The target is a bacterial secretion system C-terminal sorting domain-containing protein.

Target sequence: MADAKDNNVFNNFELYQNYPNPFNPTTTVRFFMKEEGNVKLEVYNMLGEKLLDLLDERMSEGNHEVLVDAGNLASGVYIYRLNVNNTFAIAKTMTLLK

Starting antibody Fv, with heavy (HC) and light (LC) chains each numbered sequentially: VH: EVQLVQSGAEVKKPGESLRISCKGSGYTFTDYYISWVRQMPGKGLEWMGRIDPEDSVTNYSPSFQGHVTLSADKSISTAYLQWSSLKASDTAIYYCARIPDGPLQYFDSWGQGTLVTVSS VL: DIQMTQSPSSLSASVGDRVTITCRASQSIGIFLNWYQQKPGKAPKLLIYAASRLQSGVPSRFSGRLSGTDFTLTISSLQPEDFATYYCQQSYTSLFTFGQGTKVEIK

Folding the sequences together gives this model.
């Protein structure tokens, strides 16, 4: 059951696809932390402008969920990005259909 | 005008140390990551790592972790790539390039490259 | 980690030809793929980011497209200045990787 320590830093954190997707106007973003770390979770438009700061705090290991309320955003495609310790980043897209 | 100007060509022997530089101008240096990219003679591009000049936090490719050191001096808008002990296989052209701090990451401006030749 | 496989490794083409270069990701990477052009003795130059967005100053004969894990760079009518090596690069994670390159040569 206990996995050996993974030497591949890519496996320490995961960002999951938001659900529901498409969404209106709320969706849930989930991510996994293999170890505690400093987390930023941000939402951007496709022009790269930051629209929401969802998290900017130290998070424990394990699974996390964040509710995204995009009620003030127009229909379209948006990017959400998980940044851990300013060293690991991963991004996905989500679709708002009002 | 955005510019990344790299230090000049180097000829070294195995076992010697080396530090090459990349000076940014025409933009706010701490608003962008600096990446280093290796190109061995006749080969493709290999990403080596990046540094955030604001806080000096680095991210290395697994292939280069422990072999090179990235650093920056934001007071003079300069990033560095350093070897403590060069190998003949380090013979290559080394580029610096900047990356916007944002969700879409790409190398939008490149230095002219620094040729490093390591031979006995 | 994420492998980017380009095809073909090289091609020969004439001015005016339509040229298509393919890059395949070893896993889903969404839109997070960039294309670069490198001429001999020069630094690479960004052409396309986010799979399909043209960088400022890049001619409209260049286009990018995505289907699943397959990405294509198309030059609709090859010009003399387009003979170069082309690289794809994933930015899905902050541990970037490049494809091995595709050399476009004059026929």
């Amino acid at each position: 059951m206990a996995d050996a320590k993974d030497n591949n830093v890519f496996n320490n954190f995961e960002l999951y696809q938001n659900y529901p997707n498409p969404f209106n106007p709320t969706t849930t973003v989930r991510f996994f932390m293999k170890e505690e770390g400093n987390v930023k979770l941000e939402v951007y438009n496709m022009l790269g402008e930051k629209l929401l700061d969802l998290l900017d705090e130290r998070m424990s290991e394990g699974n996390h969920e964040v509710l995204v309320d995009a009620g003030n955003l127009a229909s379209g495609v948006y990017i959400y990005r998980l940044n851990v310790n300013n060293t690991f980043a991963i991004a996905k897209t989500m679709t708002l259909l009002k | 005008e955005v510019q990344l100007v790299q230090s000049g060509a180097e000829v070294k022997k195995p076992g010697e140390s080396l530090r090459i530089s990349c000076k940014g101008s025409g933009y706010t240096f701490t608003d962008y990551y600096i990446s280093w990219v290796r190109q061995m003679p006749g080969k493709g591009l290999e990403w080596m790592g990046r540094i955030d000049p604001e806080d000096s936090v680095t991210n290395y490719s697994p292939s280069f972790q422990g072999h090179v050191t990235l650093s920056a001096d934001k007071s003079i808008s300069t990033a560095y790539l350093q070897w403590s002990s060069l190998k003949a296989s380090d013979t290559a052209i080394y580029y610096c390039a900047r990356i916007p701090d944002g969700p879409l990451q790409y190398f939008d401006s490149w230095g002219q490259g620094t040729l490093v030749t390591v031979s006995s | 980690d994420i492998q980017m496989t380009q095809s073909p490794s090289s091609l020969s083409a004439s001015v005016g030809d339509r040229v298509t270069i393919t890059c395949r990701a070893s896993q889903s990477i969404g839109i997070f793929l960039n294309w670069y052009q490198q001429k001999p003795g020069k630094a690479p130059k960004l052409l396309i980011y986010a799979a399909s967005r043209l960088q400022s100053g890049v001619p409209s004969r260049f286009s990018g497209r995505l289907s699943g894990t397959d990405f294509t760079l198309t030059i609709s009518s090859l010009q003399p200045e387009d003979f170069a090596t082309y690289y794809c690069q994933q930015s899905y994670t902050s541990l970037f990787t490049f494809g091995q390159g595709t050399k476009v040569e004059i026929k």

None of these binders has been made or tested, so every structure and binding effect is a prediction.

## Candidate 1

Problem: HC Pro103 in CDR-H3 rests against target Tyr44, Gly48 and Ile79, and LC Arg53 in CDR-L2 against target Met46. What happens to binding when the binder carries HC Pro103Trp/LC Arg53Val?

Solution: It probably deteriorates sharply from the start. No reliable complex emerges. Tryptophan may crowd the proline's site, but the two effects cannot be separated.

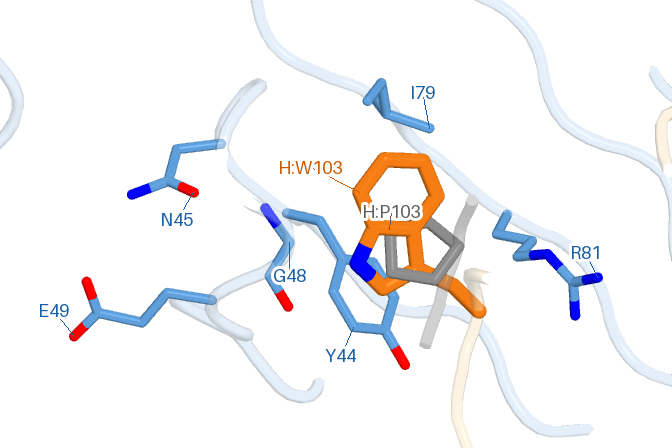
HC Pro103Trp near target Tyr44, Gly48 and Ile79, with the old side chain gray, the new one orange and the target blue. In every panel, a dashed line is a polar contact in that particular model; the description keeps to bonds found in a majority of the models.

## Candidate 2

Problem: LC Ser94 in CDR-L3 hydrogen-bonds to the backbone of target Thr87 and Ala89, and pairs main chains with Ala89. Briefly, how does changing it along with the same proline, in HC Pro103Trp/LC Ser94Leu, affect binding?

Solution: It is predicted to impair it severely, and the docking is uncertain. Both failures share Trp103, but leucine also removes a hydroxyl, so either substitution could be responsible.

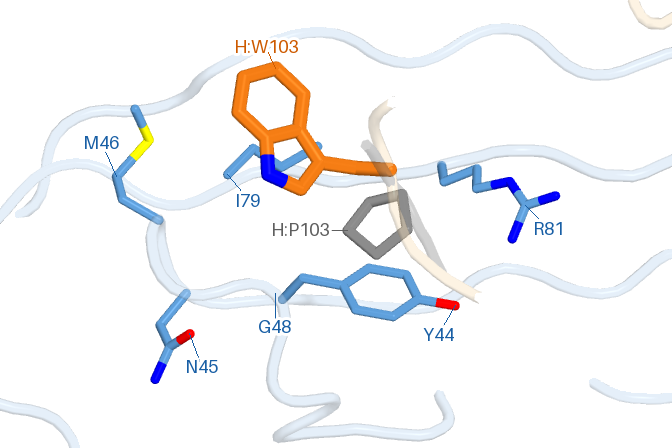
HC Pro103Trp beside target Tyr44, Met46 and Ile79.

## Candidate 3

Problem: HC Pro100 in CDR-H3 makes no lasting target contact. Is HC Pro100Leu a gain, a loss or neutral for binding?

Solution: Neutral, by prediction. Leucine does not engage the target either, which likely explains the indifference. The starting design remains the running best.

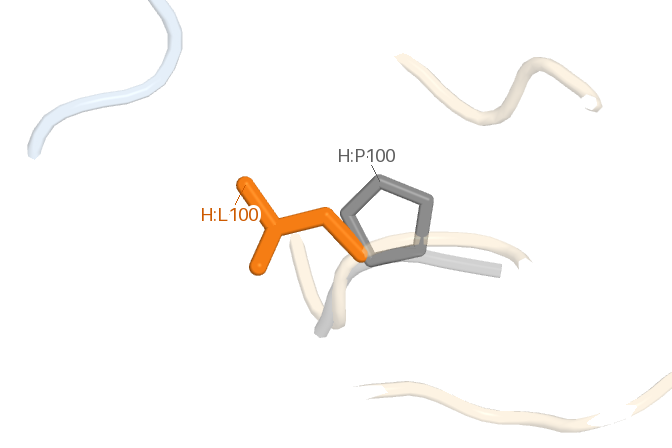
HC Pro100Leu, with no target residue near enough to draw.

## Candidate 4

Problem: What happens to binding with LC Ser94Gly alone, at the serine bonded to target Thr87 and Ala89?

Solution: It probably deteriorates greatly, and the binder finds no dependable placement. Glycine cannot cause crowding, so the likely costs are the missing hydroxyl and a floppier loop against the target strand.

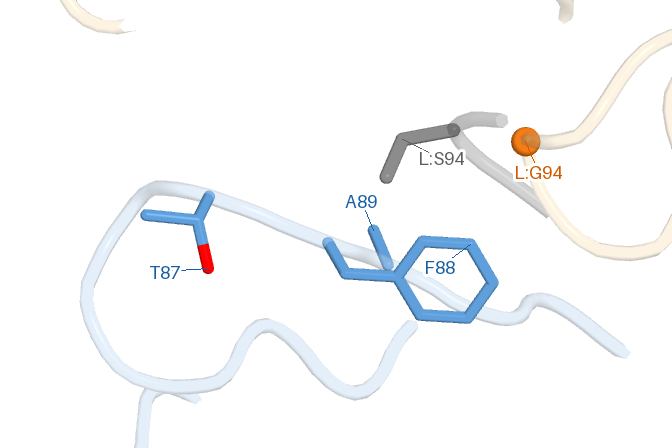
LC Ser94Gly beside target Thr87, Phe88 and Ala89.

## Candidate 5

Problem: HC Val57 in CDR-H2 lies against target Asn86, while LC Phe96 in CDR-L3 has no persistent target contact. Briefly, what does HC Val57Ile/LC Phe96Leu do to binding?

Solution: It is predicted to improve it, and the pair becomes the running best. Ile57 still meets Asn86, Leu96 stays off the target, and HC Pro103 loses its contact with target Gly48. The longer isoleucine may fit more snugly, but the contacts do not explain the gain.

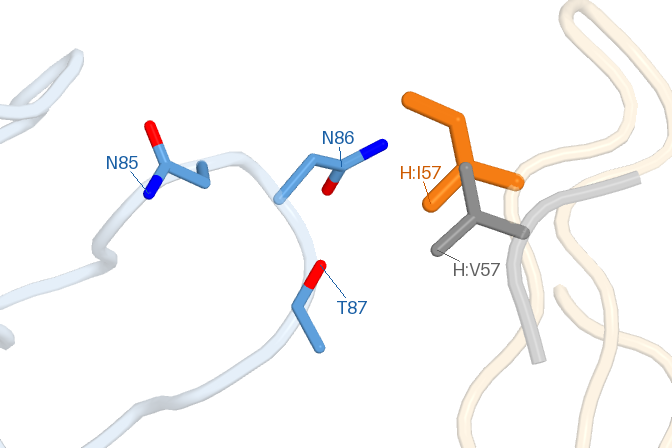
HC Val57Ile beside target Asn85, Asn86 and Thr87.

## Candidate 6

Problem: LC Ser94 still holds the backbone of target Thr87 and Ala89. Is LC Ser94Lys a gain, a loss or neutral?

Solution: A large predicted loss, with no trustworthy binding geometry. Lysine can donate hydrogen bonds, but probably reaches too far to replace a short hydroxyl next to the target backbone.

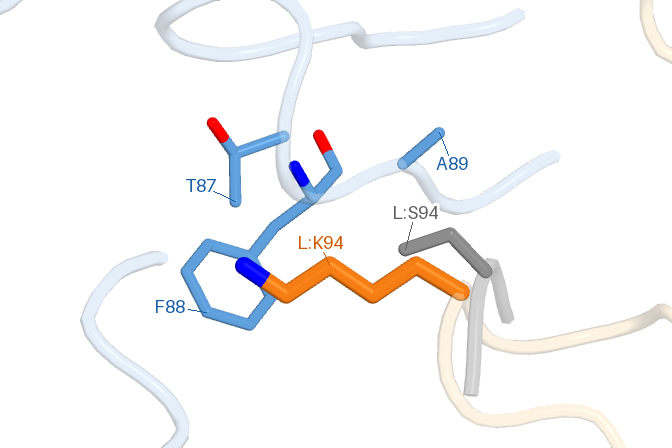
LC Ser94Lys, laid onto the earlier design's pose, beside target Thr87, Phe88 and Ala89.

## Candidate 7

Problem: LC Phe32 in CDR-L1 covers target Ile79, Ala91, Lys92 and Thr93, across two strands. What happens to binding with LC Phe32Ile?

Solution: It probably deteriorates sharply, and the complex is poorly defined. Isoleucine is hydrophobic too, so this patch seems to need the breadth of a flat ring.

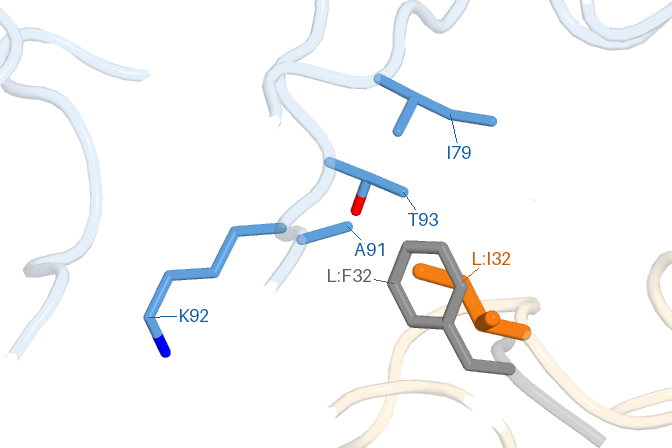
LC Phe32Ile facing target Ile79, Ala91, Lys92 and Thr93.

## Candidate 8

Problem: HC Thr58 in CDR-H2 grazes target Thr87, and HC Leu104 in CDR-H3 only brushes target Met46, Leu47, Gly48 and Ile79. Briefly, how does HC Thr58Val/Leu104Phe affect binding?

Solution: It improves it in the model, and both substitutions enter the running best. Val58 remains peripheral, whereas Phe104 settles against Met46, Gly48 and Ile79. The larger ring plausibly fills a nonpolar space, though it is not tried alone.

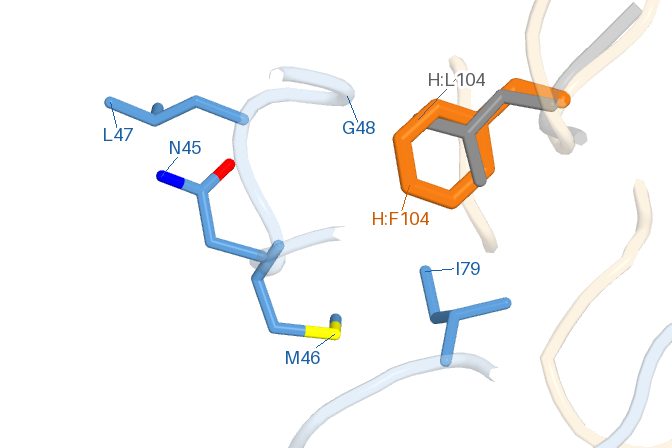
HC Leu104Phe beside target Met46, Leu47, Gly48 and Ile79.

## Candidate 9

Problem: LC Phe32 covers the patch around target Ala91, and LC Ser94 bonds to target Thr87 and Ala89 while touching Phe88. Is LC Phe32Tyr/Ser94Val a gain, a loss or neutral?

Solution: A heavy predicted loss, without a credible docked arrangement. Valine lacks serine's hydroxyl, and tyrosine brings one to a largely nonpolar contact. Either could be at fault.

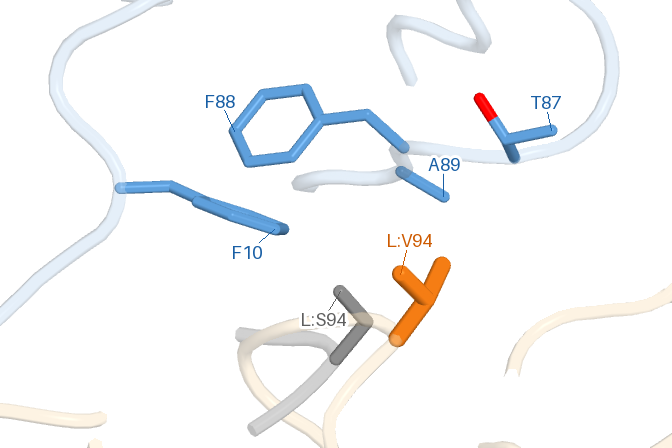
LC Ser94Val near target Phe10, Thr87, Phe88 and Ala89.

## Candidate 10

Problem: LC Tyr92 in CDR-L3 leans on target Ile90 and hydrogen-bonds to target Lys92. What happens to binding with LC Tyr92Gln?

Solution: It probably improves, and Gln92 joins the running best. The old contacts give way to hydrogen bonds with the backbone of target Ala91, including one between main chains. This likely extends the strand pairing that LC Ser94 makes at target Ala89.

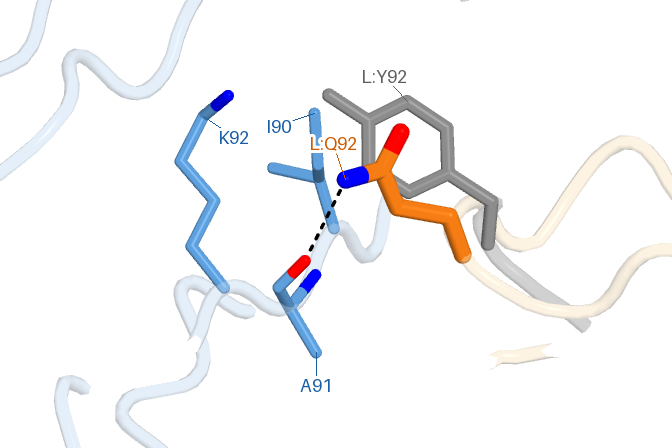
LC Tyr92Gln beside target Ile90, Ala91 and Lys92.

## Candidate 11

Problem: HC Ile57 touches target Asn86, and HC Asp101 in CDR-H3 forms a salt bridge with target Arg81. Briefly, what does HC Ile57Tyr/Asp101Tyr do to binding?

Solution: It is expected to impair it badly. Tyr57 keeps the Asn86 contact and bonds to the backbone of target Asn85, while HC Asn59 gains a bond to the Asn86 backbone. However, Tyr101 leaves the target, and HC Tyr33, Asp52 and Asp55 all lose their hydrogen bonds to Asn86. The lost charge pair and the disrupted network may both contribute.

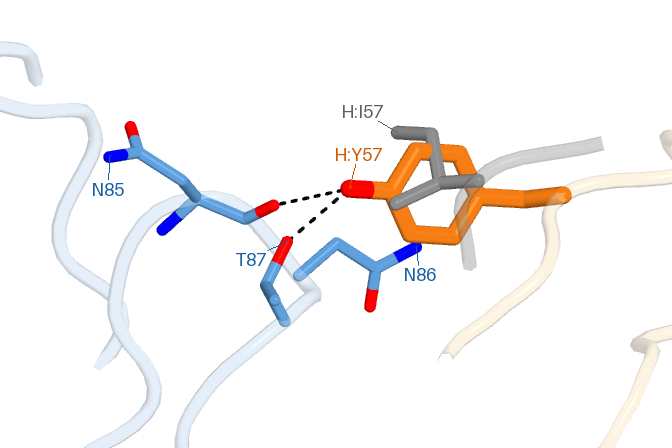
HC Ile57Tyr beside target Asn85, Asn86 and Thr87.

## Candidate 12

Problem: HC Val58 skims target Thr87, while neighboring HC Asn59 touches that threonine and hydrogen-bonds to its backbone. Is HC Val58Gln/Asn59Tyr a gain, a loss or neutral?

Solution: A predicted gain, carried forward as the running best. Gln58 stays marginal. Tyr59 lies against Thr87, and HC Arg50 now supplies the backbone bond. HC Tyr33 gains packing with target Asn86, while LC Leu95 loses target Phe10. The pair may help by adding surface contact while Thr87 keeps a bonding partner.

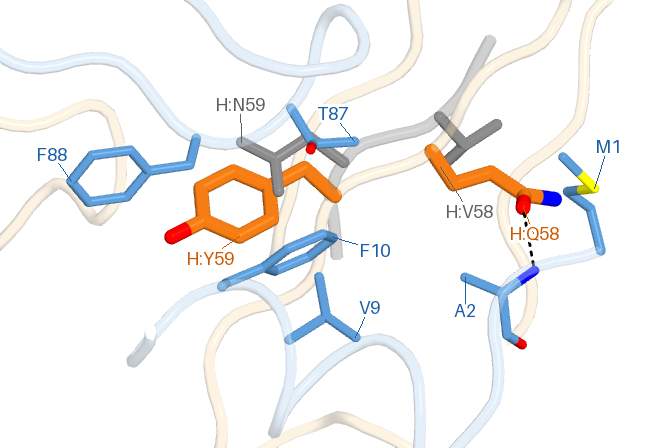
HC Val58Gln/Asn59Tyr near target Phe10, Thr87 and Phe88.

## Candidate 13

Problem: LC Thr93 in CDR-L3 sits against target Ile90. What happens to binding with LC Thr93Val?

Solution: It probably stays level, so the running best keeps threonine. The similarly shaped valine retains Ile90 and also reaches target Phe10, suggesting that this hydroxyl matters little.

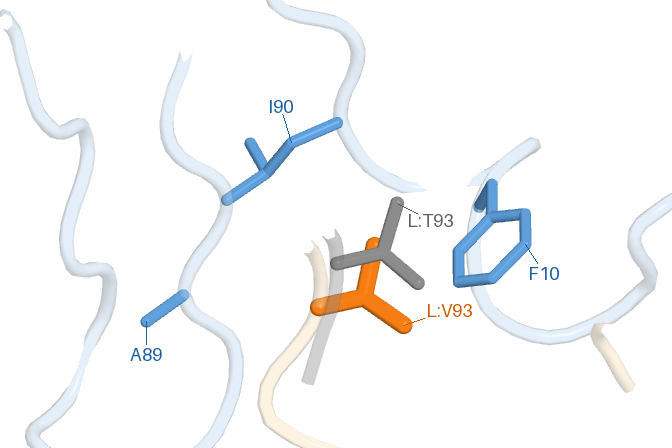
LC Thr93Val near target Phe10, Ala89 and Ile90.

## Candidate 14

Problem: HC Phe104 contacts target Met46, Gly48 and Ile79, and LC Ser94 grips the backbone of target Thr87 and Ala89. Briefly, how does HC Phe104Glu/LC Ser94Gln affect binding?

Solution: It is predicted to impair it drastically, leaving the binder's position unresolved. Glutamate brings charge to a nonpolar patch and glutamine may be too long for the serine's site, but their shares are unknown.

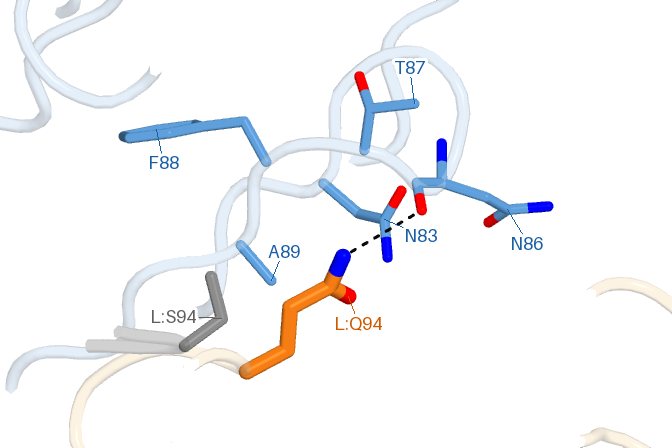
LC Ser94Gln near target Asn86, Thr87, Phe88 and Ala89.

## Candidate 15

Problem: At the same two sites, facing target Met46 and Ala89 respectively, is HC Phe104Tyr/LC Ser94Thr a gain, a loss or neutral?

Solution: A predicted loss, though a milder one. Tyr104 keeps Met46 and Ile79 and bonds to the Met46 backbone, but drops target Gly48. Thr94 keeps the Ala89 bonds but misses target Thr87. It now touches target Phe88, as do HC Tyr59 and LC Thr93, while HC Tyr33 loses packing with target Asn86. Even these conservative changes seem to disturb the fit.

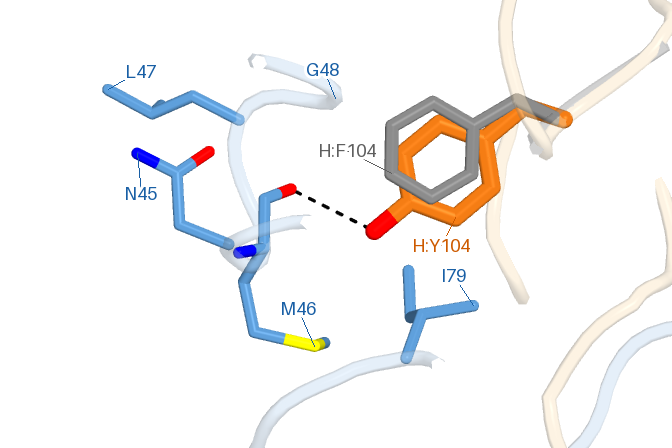
HC Phe104Tyr beside target Met46, Gly48 and Ile79.

## Candidate 16

Problem: HC Tyr33 in CDR-H1 touches and hydrogen-bonds to target Asn86, and the backbone of HC Gly102 in CDR-H3 bonds to target Arg81. What happens to binding with HC Tyr33Leu/Gly102Asp?

Solution: It probably deteriorates. Leu33 falls out of contact, and HC Asp52 and Asp55 also release Asn86. Asp102 meets target Gly48 and loses the Arg81 bond, forming no salt bridge in return. HC Tyr59 picks up target Phe88, which apparently cannot offset two weakened polar anchors.

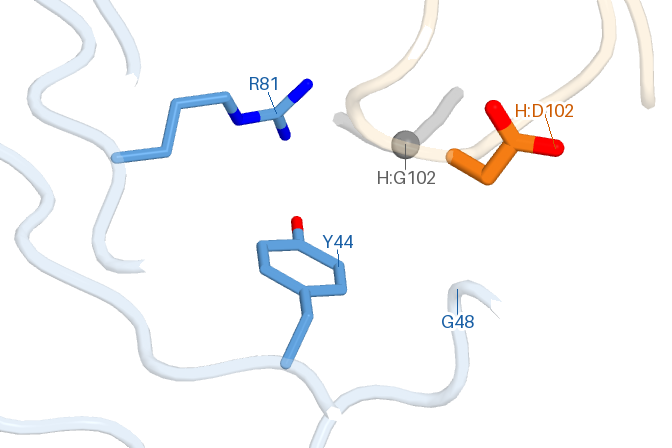
HC Gly102Asp near target Tyr44, Gly48 and Arg81.

## Candidate 17

Problem: LC Phe32 spans target Ile79 and Ala91 through Thr93, and LC Ser94 bonds to target Thr87 and Ala89. Briefly, what does LC Phe32Leu/Ser94Asp do to binding?

Solution: It impairs it greatly in the model. Leu32 reaches only Ala91. Asp94 holds Ala89 and touches target Phe88 but loses the Thr87 bond, perhaps because a carboxylate cannot donate hydrogen as serine does. HC Tyr33 and Asp52 let go of target Asn86. New packing by HC Ile57, HC Tyr59 and LC Ile31 does not appear to compensate.

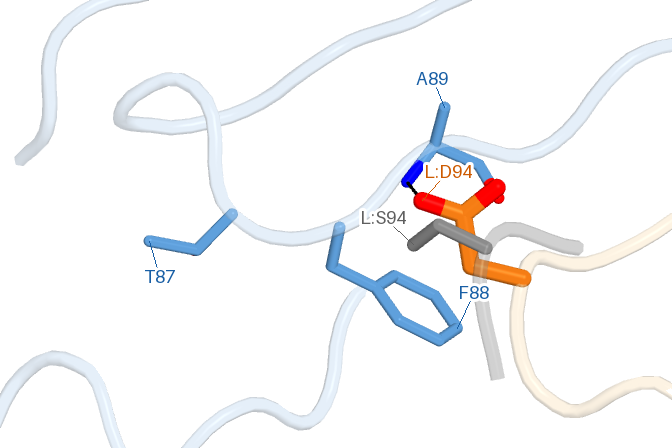
LC Ser94Asp beside target Thr87, Phe88 and Ala89.

## Candidate 18

Problem: LC Phe32 still covers target Ile79, Ala91, Lys92 and Thr93. Is LC Phe32Arg alone a gain, a loss or neutral?

Solution: A large predicted loss, with no convincing bound structure. A flexible, positive side chain probably suits neither the nonpolar surface nor nearby Lys92.

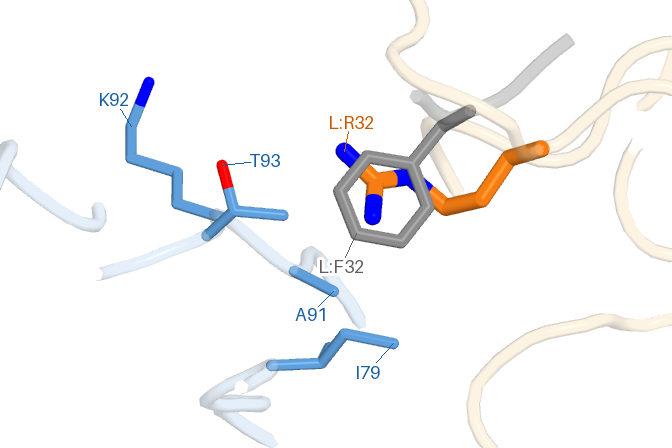
LC Phe32Arg facing target Ile79, Ala91, Lys92 and Thr93.

## What the predictions favor

The overall best is candidate 12, carrying HC Val57Ile/Thr58Gln/Asn59Tyr/Leu104Phe and LC Tyr92Gln/Phe96Leu. Its interface is confidently modelled, and its predicted binding is far better than at the start.

Final sequence: VH: EVQLVQSGAEVKKPGESLRISCKGSGYTFTDYYISWVRQMPGKGLEWMGRIDPEDSIQYYSPSFQGHVTLSADKSISTAYLQWSSLKASDTAIYYCARIPDGPFQYFDSWGQGTLVTVSS VL: DIQMTQSPSSLSASVGDRVTITCRASQSIGIFLNWYQQKPGKAPKLLIYAASRLQSGVPSRFSGRLSGTDFTLTISSLQPEDFATYYCQQSQTSLLTFGQGTKVEIK

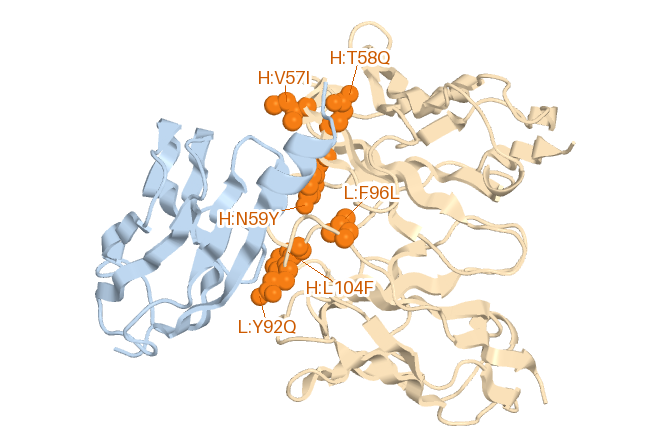
The whole final complex, with the target pale blue, the binder pale orange and side chains that differ from the start as orange spheres.

Along the target strand from Thr87 to Ala91, the predictions favor backbone hydrogen bonding, with a small hydroxyl from serine at LC 94 and glutamine at LC 92. Over the nonpolar surface around target Met46, Ile79 and Ala91, they favor phenylalanine at both LC 32 and HC 104, with compact HC Pro103 nearby.

Target Asn86 appears to want polar partners in HC Tyr33, Asp52 and Asp55, with HC Ile57 alongside. Target Thr87 suits the ring of HC Tyr59 and a hydrogen bond from HC Arg50, and target Arg81 pairs with acidic HC Asp101 and the backbone of HC Gly102.

The clearest things to avoid are replacing LC Ser94 or LC Phe32, since every variant doing so is predicted to bind worse. Bulk at HC 103, charge at HC 104 and disruption around target Asn86 or Arg81 also look unfavorable, though that evidence comes only from paired substitutions.